# Mutating a nanobody against a STAS/SEC14 domain protein

The target is a STAS/SEC14 domain-containing protein from an Eisenbacteria bacterium.

Target sequence: MPVTYALVGPLLKLDLEGHYRPKDIVAQFLAGLADPSCPNRVALLLDVTRSESLETRAPHEIRRIAQFLGPYHARIGGRCAVVARTDVHFGLSKMGSVYSEAVGVRAAVFRDCKSALDWLGVQSEV

The binder is a 125-residue nanobody, numbered sequentially rather than by an antibody scheme.

Starting sequence: QVQLQESGGGLVQAGGSLRLSCAASGRTFSNLAIGWFRQAPGKEREFVAAIYVDVGITKYVDSVKGRFTISRDNSKNTVYLEMNSLKPEDTAVYYCGAGNQKYFNLRGPFKPDYWGQGTQVTVSS

Backbone model:
């Protein structure tokens, strides 16, 4: 599947890989939150490093995805971390972070998972 | 399918160090949780440490915390267990185990679907 989720302790991690549609992101996010193993509050991380679809998104599509999180701000602790490798992915993710602020979700973009986990307050060792 | 190959076992004096390696092949390495288990003669196999390879989140059994470090090298599809301050009680056959982990439960048991052949670690006093 091009979009998948994993529950890793308090972390809900979405992997956006290859070619997918915006609705695939929404579907997997909702499936993760509905998972019986999902805690009441998650640290949300989106990994777009292997995406082949993000760079082809129109701005209104990015806004729609970013603003979808608004109703779920309590479930995600009001924050979303994005991990992006290329400058294009990083820039488009920063655009999304601006749109998410309008719905009360603080998004931050990182070049690596360690920095994202630190920002989310997720321990790398248990 | 995932195939696991352990290496690095051997004989060491108490207080010494060893590094075990677990090379994984078959499935995408980043989608795995990989861990180490050990079995001493006459005892059940017990969990030692595990890592969710993608993000590097780890867990350990209490008896090895501060002495053992699990890590990964994605370029080599390999997980390592660095064992320091070894004690005779650490003597066992060490097994690498892996699962395709949609869930990495930090408090629950790690239950691998795939196992390596084991490598002997002997710590002399």

The target's site spans a strand running from Tyr5 to Val8, neighbouring Lys13 and Asp15, a helix bearing Leu117, and the C-terminal tail. Nothing here is measured in a laboratory: every structure and outcome is computed. Each mutant is built from and compared with the incumbent, the best design so far.

## The strand and the neighbouring helix

The binder's Gly56 grazes target Ser124, Lys102 hydrogen-bonds to Tyr5, and Phe104 packs on Val8. Both Lys102 and Phe104 pair with the target strand's backbone. Would G56S/K102W/F104E strengthen the predicted grip?

No, it weakens it, and no reliable pose emerges. Placing a charge against Val8 may contribute, though the mutations cannot be separated.

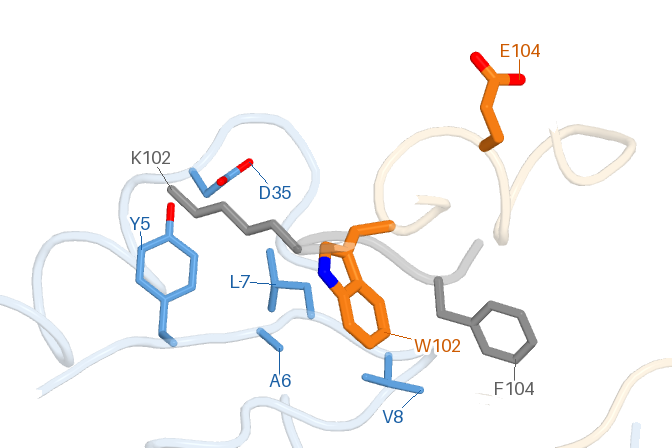
K102W and F104E, overlaid on the earlier pose near target Tyr5, Leu7 and Val8, with old side chains gray, new ones orange and target residues blue. In every panel, a dashed line is a polar contact in that particular model; only those that persist from model to model count as bonds in the text.

The binder's Tyr52 rests on target Val8, Val55 on Leu11, Lys13 and Leu117, and Leu106 on Gly9 and Val126. Is Y52H/V55L/L106Y favourable or unfavourable for predicted binding?

Favourable, and it becomes the incumbent. His52 keeps Val8, Leu55 trades Leu11 for Val8 and Cys113, and Tyr106 covers Gly9 and Pro10. The binder's Asp54 loses its Lys13 salt bridge but escapes the like charges of Asp15 and Asp47, while its Asn31 and Gln101 gain hydrogen bonds. Better packing and less repulsion may both help.

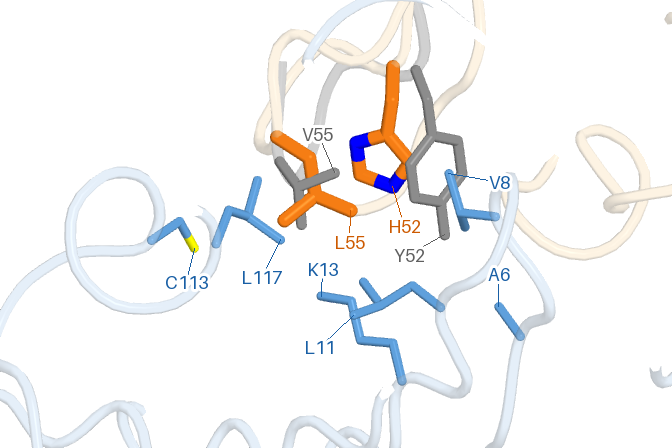
V55L and Y52H near target Val8, Lys13, Cys113 and Leu117.

The binder's His52 and Ile57 share target Val8, and Ile57 also touches Leu117 and Val126. Does H52L/I57W show enhanced predicted affinity over the incumbent?

No, it is greatly diminished, with no dependable pose. Tryptophan may be too bulky for this hydrophobic patch, or losing the histidine may matter.

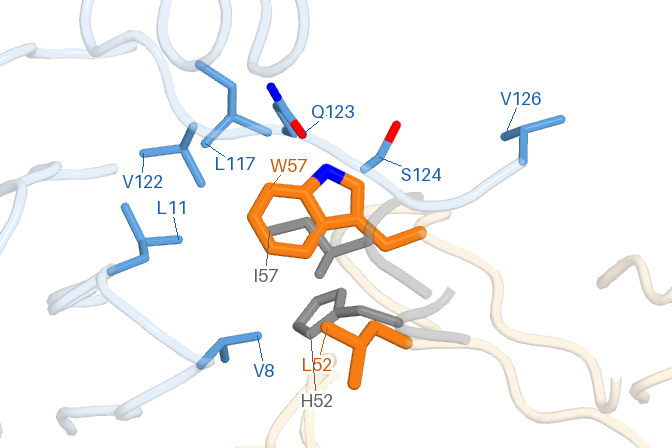
I57W and H52L near target Val8, Leu117 and Val126.

## The tail and the polar rim

The binder's Thr58 pairs with the backbone of target Ser124 and Val126, while Tyr106 lies on Gly9 and Pro10. Does T58R/Y106L reduce predicted affinity?

No, it raises it greatly, and both mutations carry forward. Arg58 preserves the pairing and adds a hydrogen bond to Ser124, and Leu106 meets Val126. The pose shifts, costing the binder's Gln101 its contacts but bringing its Ser30 against target Lys13, Asp15 and Glu17. The gain may reflect this whole rearrangement.

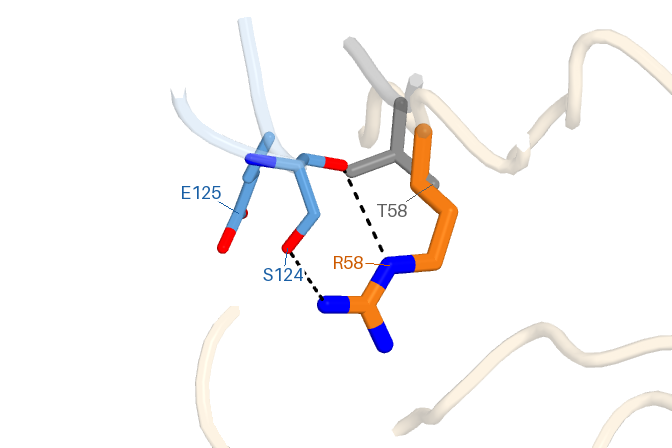
T58R beside target Ser124 and Glu125.

The binder's Ser30 now touches target Lys13, Asp15, Glu17 and Arg50, and Leu55 packs among Val8, Lys13, Cys113 and Leu117. Would S30Y/L55D be expected to raise or lower binding?

Lower it sharply, leaving no credible pose. Aspartate probably suits the largely hydrophobic patch poorly, and tyrosine may crowd the rim.

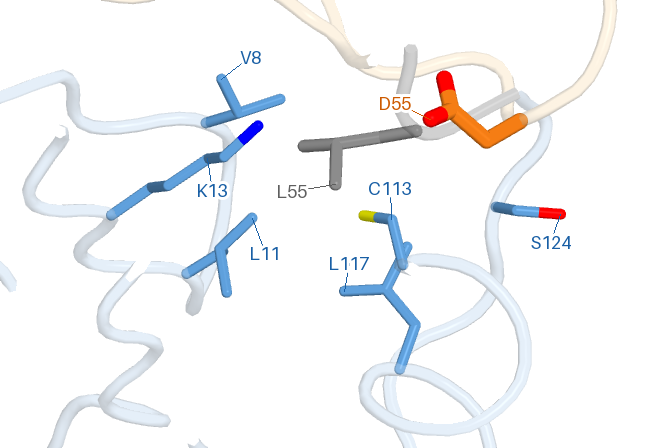
L55D near target Val8, Lys13, Cys113 and Leu117.

## CDR3 and the flanking CDR2 loop

The binder's Lys102 and Phe104 pair with the target strand, while Tyr103 packs on Leu7 and Ser37 and hydrogen-bonds to Asp35. How should K102T/Y103I/F104Q rank against the incumbent in predicted binding?

Far below it. Thr102 still reaches the strand, but Ile103 and Gln104 only skim the target. The backbone pairing disappears, suggesting that these side chains help hold the loop in register.

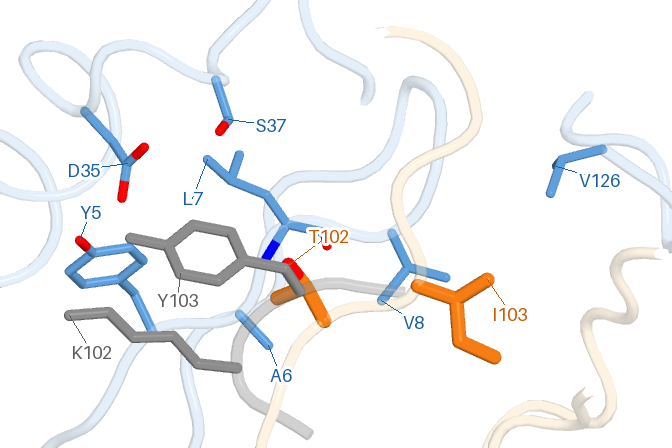
K102T and Y103I near target Tyr5, Leu7 and Asp35.

The binder's Arg58 holds the target's tail, Tyr103 bonds to Asp35, and Asn105 brushes Gly9 and Val126. Would R58T/Y103R/N105Y tighten the modelled grip?

No, it loosens it greatly, and no trustworthy pose forms. Threonine has already served at 58, so the CDR3 mutations seem likelier to explain the missing pose.

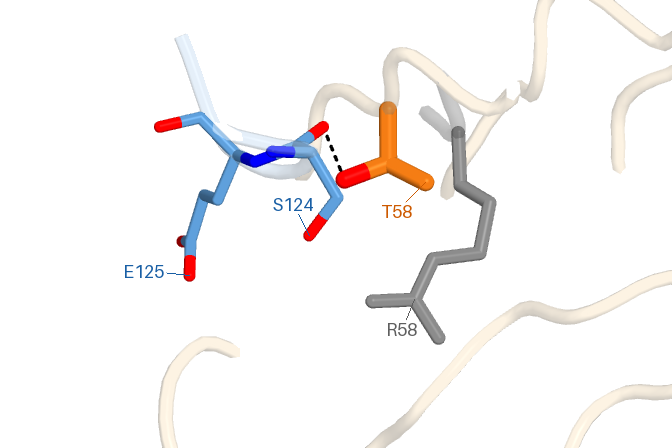
R58T beside target Ser124 and Glu125.

The binder's Gly56 hardly meets target Ser124, and Asn105 only brushes Gly9 and Val126. Is G56R/N105G favourable or unfavourable in the prediction?

Favourable, making it the new incumbent. Both positions remain marginal, and the binder's Ile57 loses its packing on target Ser124. The contacts do not explain the gain, although glycine might let CDR3 bend more comfortably.

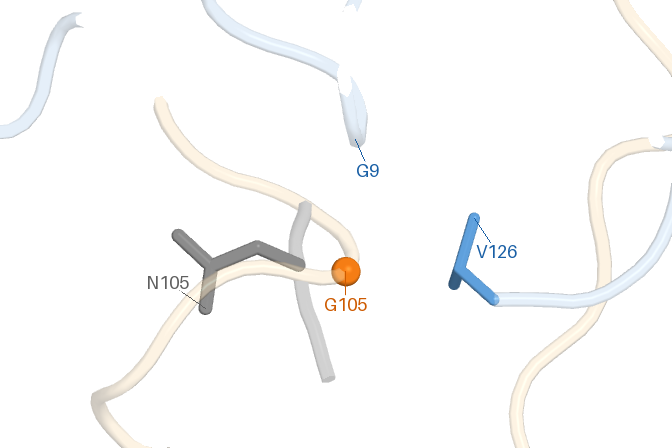
N105G near target Gly9 and Val126.

The binder's Asp54 grazes target Arg50 and Cys113, while Tyr103 sits against Leu7, Asp35 and Ser37. Does D54L/Y103R improve on the incumbent's predicted affinity?

No, it falls steeply. In a different pose, Leu54 packs on target Ala6 and Val8, and Arg103 finds no lasting partner. Opposite charge to Asp35 apparently does not guarantee a replacement for tyrosine's packing.

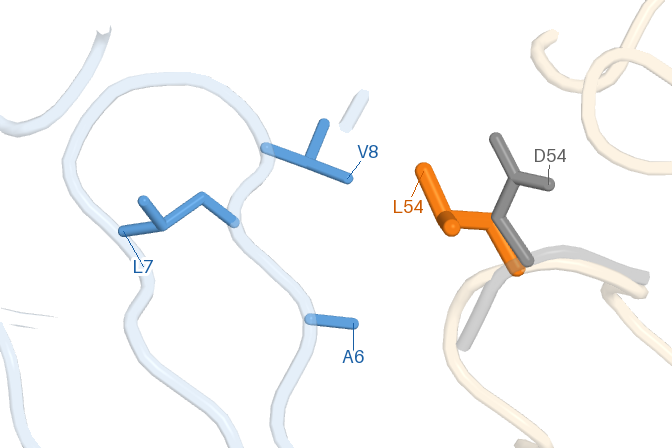
D54L near target Ala6, Leu7 and Val8, with the old binder overlaid on the new pose.

## Across the rim, strand and tail

The binder's Ser30 hydrogen-bonds along the target's charged rim, Arg56 skims Ser124, and Phe104 pairs with Leu7 and Gly9 while covering Val8. Does S30L/R56F/F104V reduce predicted affinity?

Yes, severely. Leu30 touches target Asp15 and Arg50 without hydrogen bonding, Phe56 stays marginal, and Val104 retains only the Gly9 pairing. Losses at both rim and strand probably add up.

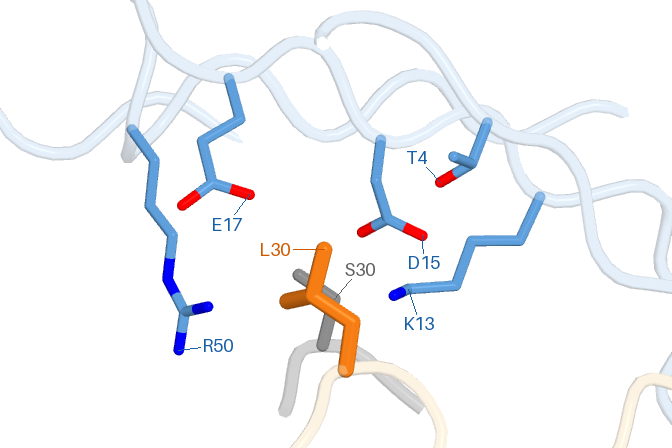
S30L near target Lys13, Asp15, Glu17 and Arg50.

The binder's Arg58 bonds to target Ser124 and Val126, and Phe104 lies along the strand. Is R58N/F104M expected to raise or lower binding?

Lower it. Met104 reproduces phenylalanine's contacts, and Asn58 keeps the backbone pairing but drops the additional bonds to target Ser124. The binder's His52 also leaves Val8. These losses seem to outweigh gains that include a salt bridge from its Asp54 to target Arg50.

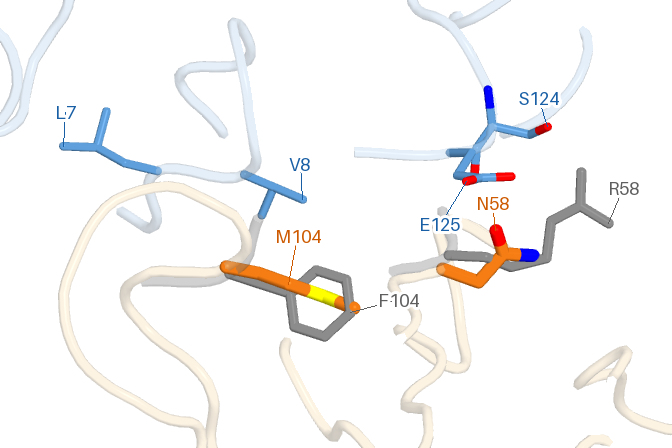
F104M and R58N near target Leu7, Val8 and Ser124.

The binder's Gly105 brushes target Gly9 and Val126, while Leu106 now packs on Leu7 and Gly9. Where does G105R/L106S rank in predicted binding?

Far below the incumbent. Arg105 forms a salt bridge with target Asp35, but Ser106 scarcely reaches Gly9, and the pose shifts, stripping rim contacts from the binder's Ser30. The salt bridge may come at the expense of the overall fit.

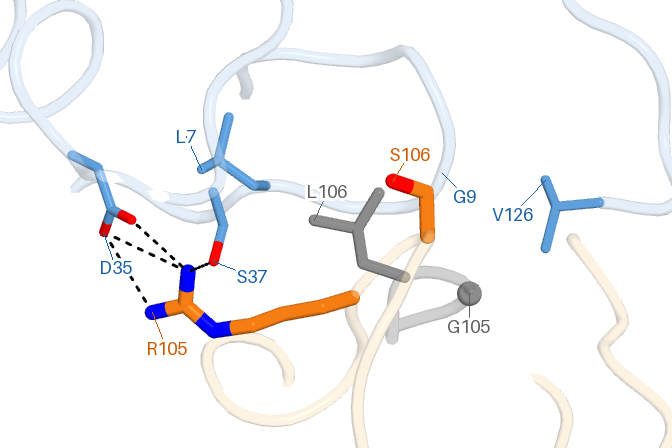
L106S and G105R near target Leu7, Gly9 and Asp35.

The binder's Leu55 fills the patch by target Leu117, Arg56 skims Ser124, and Leu106 covers Leu7 and Gly9. Would L55V/R56G/L106A strengthen the computed grip?

No, it stays roughly where it was, and the incumbent remains. Val55 packs on target Leu11, Lys13, Cys113 and Leu117, Gly56 stays marginal, and Ala106 touches Val126. The binder's Asp54 regains its Lys13 salt bridge but again nears Asp15. Smaller nonpolar residues appear tolerable at 55 and 106.

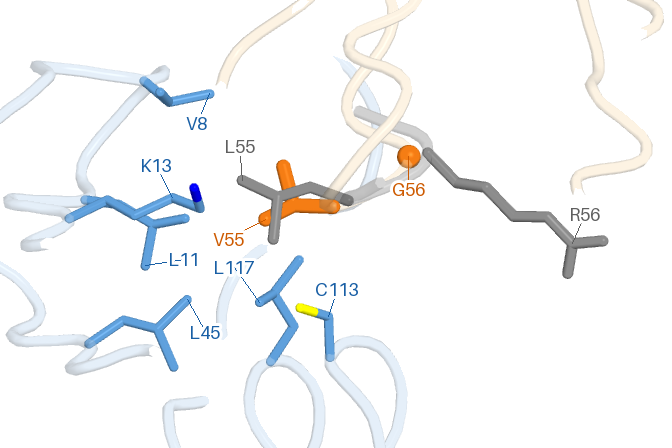
L55V and R56G near target Leu11, Lys13, Cys113 and Leu117.

The binder's Arg58 anchors the target's tail, and Phe104 covers Val8. Is R58K/F104E favourable or unfavourable for modelled binding?

Strongly unfavourable, with no convincing pose. Lysine preserves the charge, so glutamate against target Val8 is the likelier cause, especially as both F104E mutants lack a reliable pose.

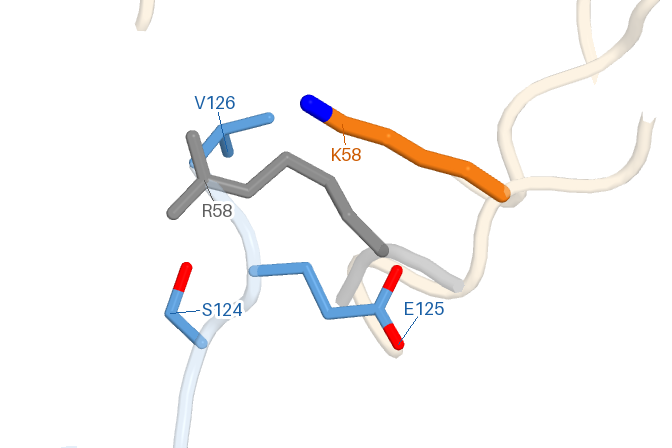
R58K beside target Ser124, Glu125 and Val126.

The binder's His52 touches target Val8, and Leu106 touches Leu7 and Gly9. Does H52Y/L106W show enhanced predicted affinity?

No, it is diminished. Tyr52 adds target Lys13, and Trp106 trades Leu7 for Pro10, but the binder's Ser30 loses its bonds to Lys13 and Arg50. The larger rings may nudge CDR1 off the rim.

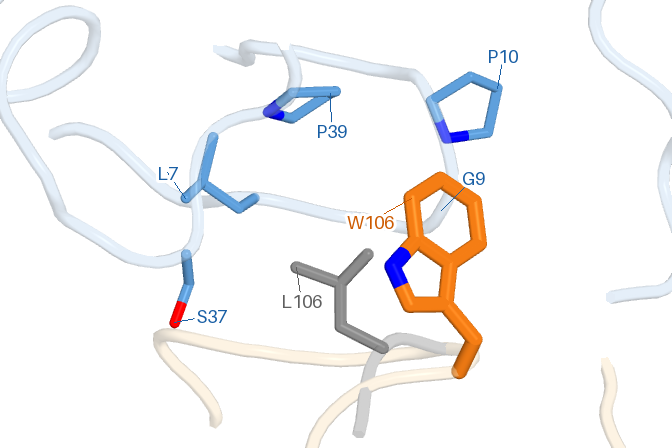
L106W near target Leu7, Gly9 and Pro10.

The binder's Ser30 bonds to target Lys13, Glu17 and Arg50, while Ile57 packs on Val8, Leu117 and Val126. Does S30Y/I57S reduce predicted affinity?

Yes, markedly. Tyr30 lies on target Asp15 and Arg50 without hydrogen bonds, and Ser57 swaps hydrophobic packing for backbone pairing with Ser124. A new salt bridge from the binder's Arg58 to target Glu125 apparently cannot compensate.

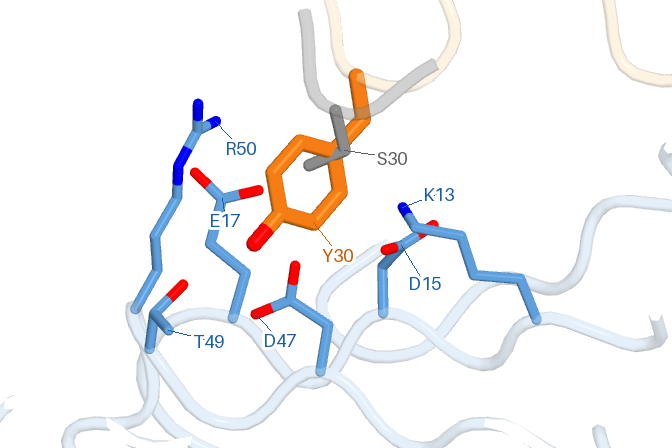
S30Y near target Lys13, Asp15, Glu17 and Arg50.

The binder's Leu55 and Phe104 both pack on target Val8, with Leu55 also meeting Lys13, Cys113 and Leu117. Would L55T/F104I be expected to raise or lower binding?

Lower it substantially. Thr55 loses Val8 but keeps the rest, while Ile104 merely grazes Leu7 and abandons the backbone pairing. As with valine, branching close to the backbone may fit position 104 poorly.

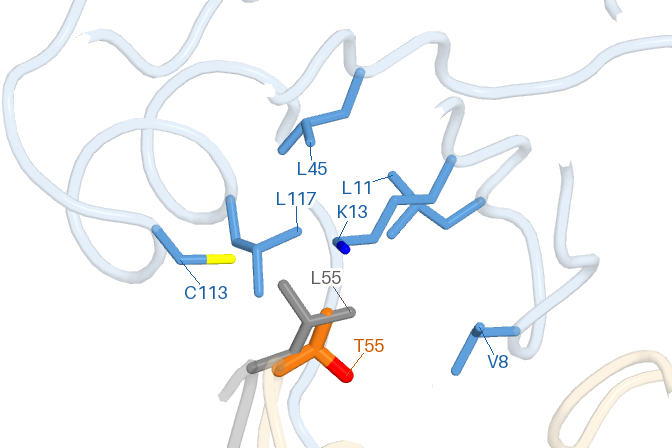
L55T near target Val8, Lys13, Cys113 and Leu117.

## The whole interface

The best design is the incumbent reached through G56R/N105G. It differs from the start by Y52H/V55L/G56R/T58R/N105G, ranks far above it in predicted binding, and has a confidently modelled interface.

Final sequence: QVQLQESGGGLVQAGGSLRLSCAASGRTFSNLAIGWFRQAPGKEREFVAAIHVDLRIRKYVDSVKGRFTISRDNSKNTVYLEMNSLKPEDTAVYYCGAGNQKYFGLRGPFKPDYWGQGTQVTVSS

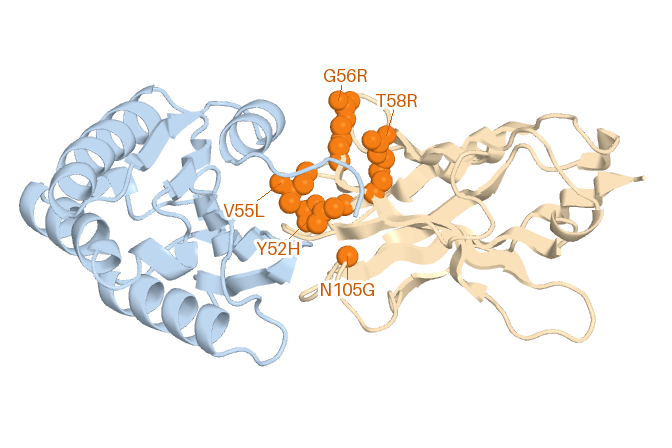
The final complex, with the target pale blue, the binder pale orange and side chains that differ from the start as orange spheres.

Because every mutant combines mutations, preferences at single positions remain inferences. The predictions favour a binder that pairs backbone to backbone at both ends of the site. Its Lys102 and Phe104 follow the target strand, with aromatic Tyr103 reaching Asp35, while its Arg58 holds the tail and Tyr60 rests on Glu125.

Between these anchors, the target's Val8 and Leu117 patch suits the binder's His52, leucine or valine at 55, and Ile57. The charged rim suits small hydrogen-bonding residues, the binder's Ser30 and Asn31. Glycine at 105 and a modest nonpolar residue at 106 complete the fit.

The predictions discourage acidic residues at binder positions 55 and 104, valine or isoleucine at 104, bulk at 30, arginine at 103, and salt bridges gained at the cost of packing or rim hydrogen bonds.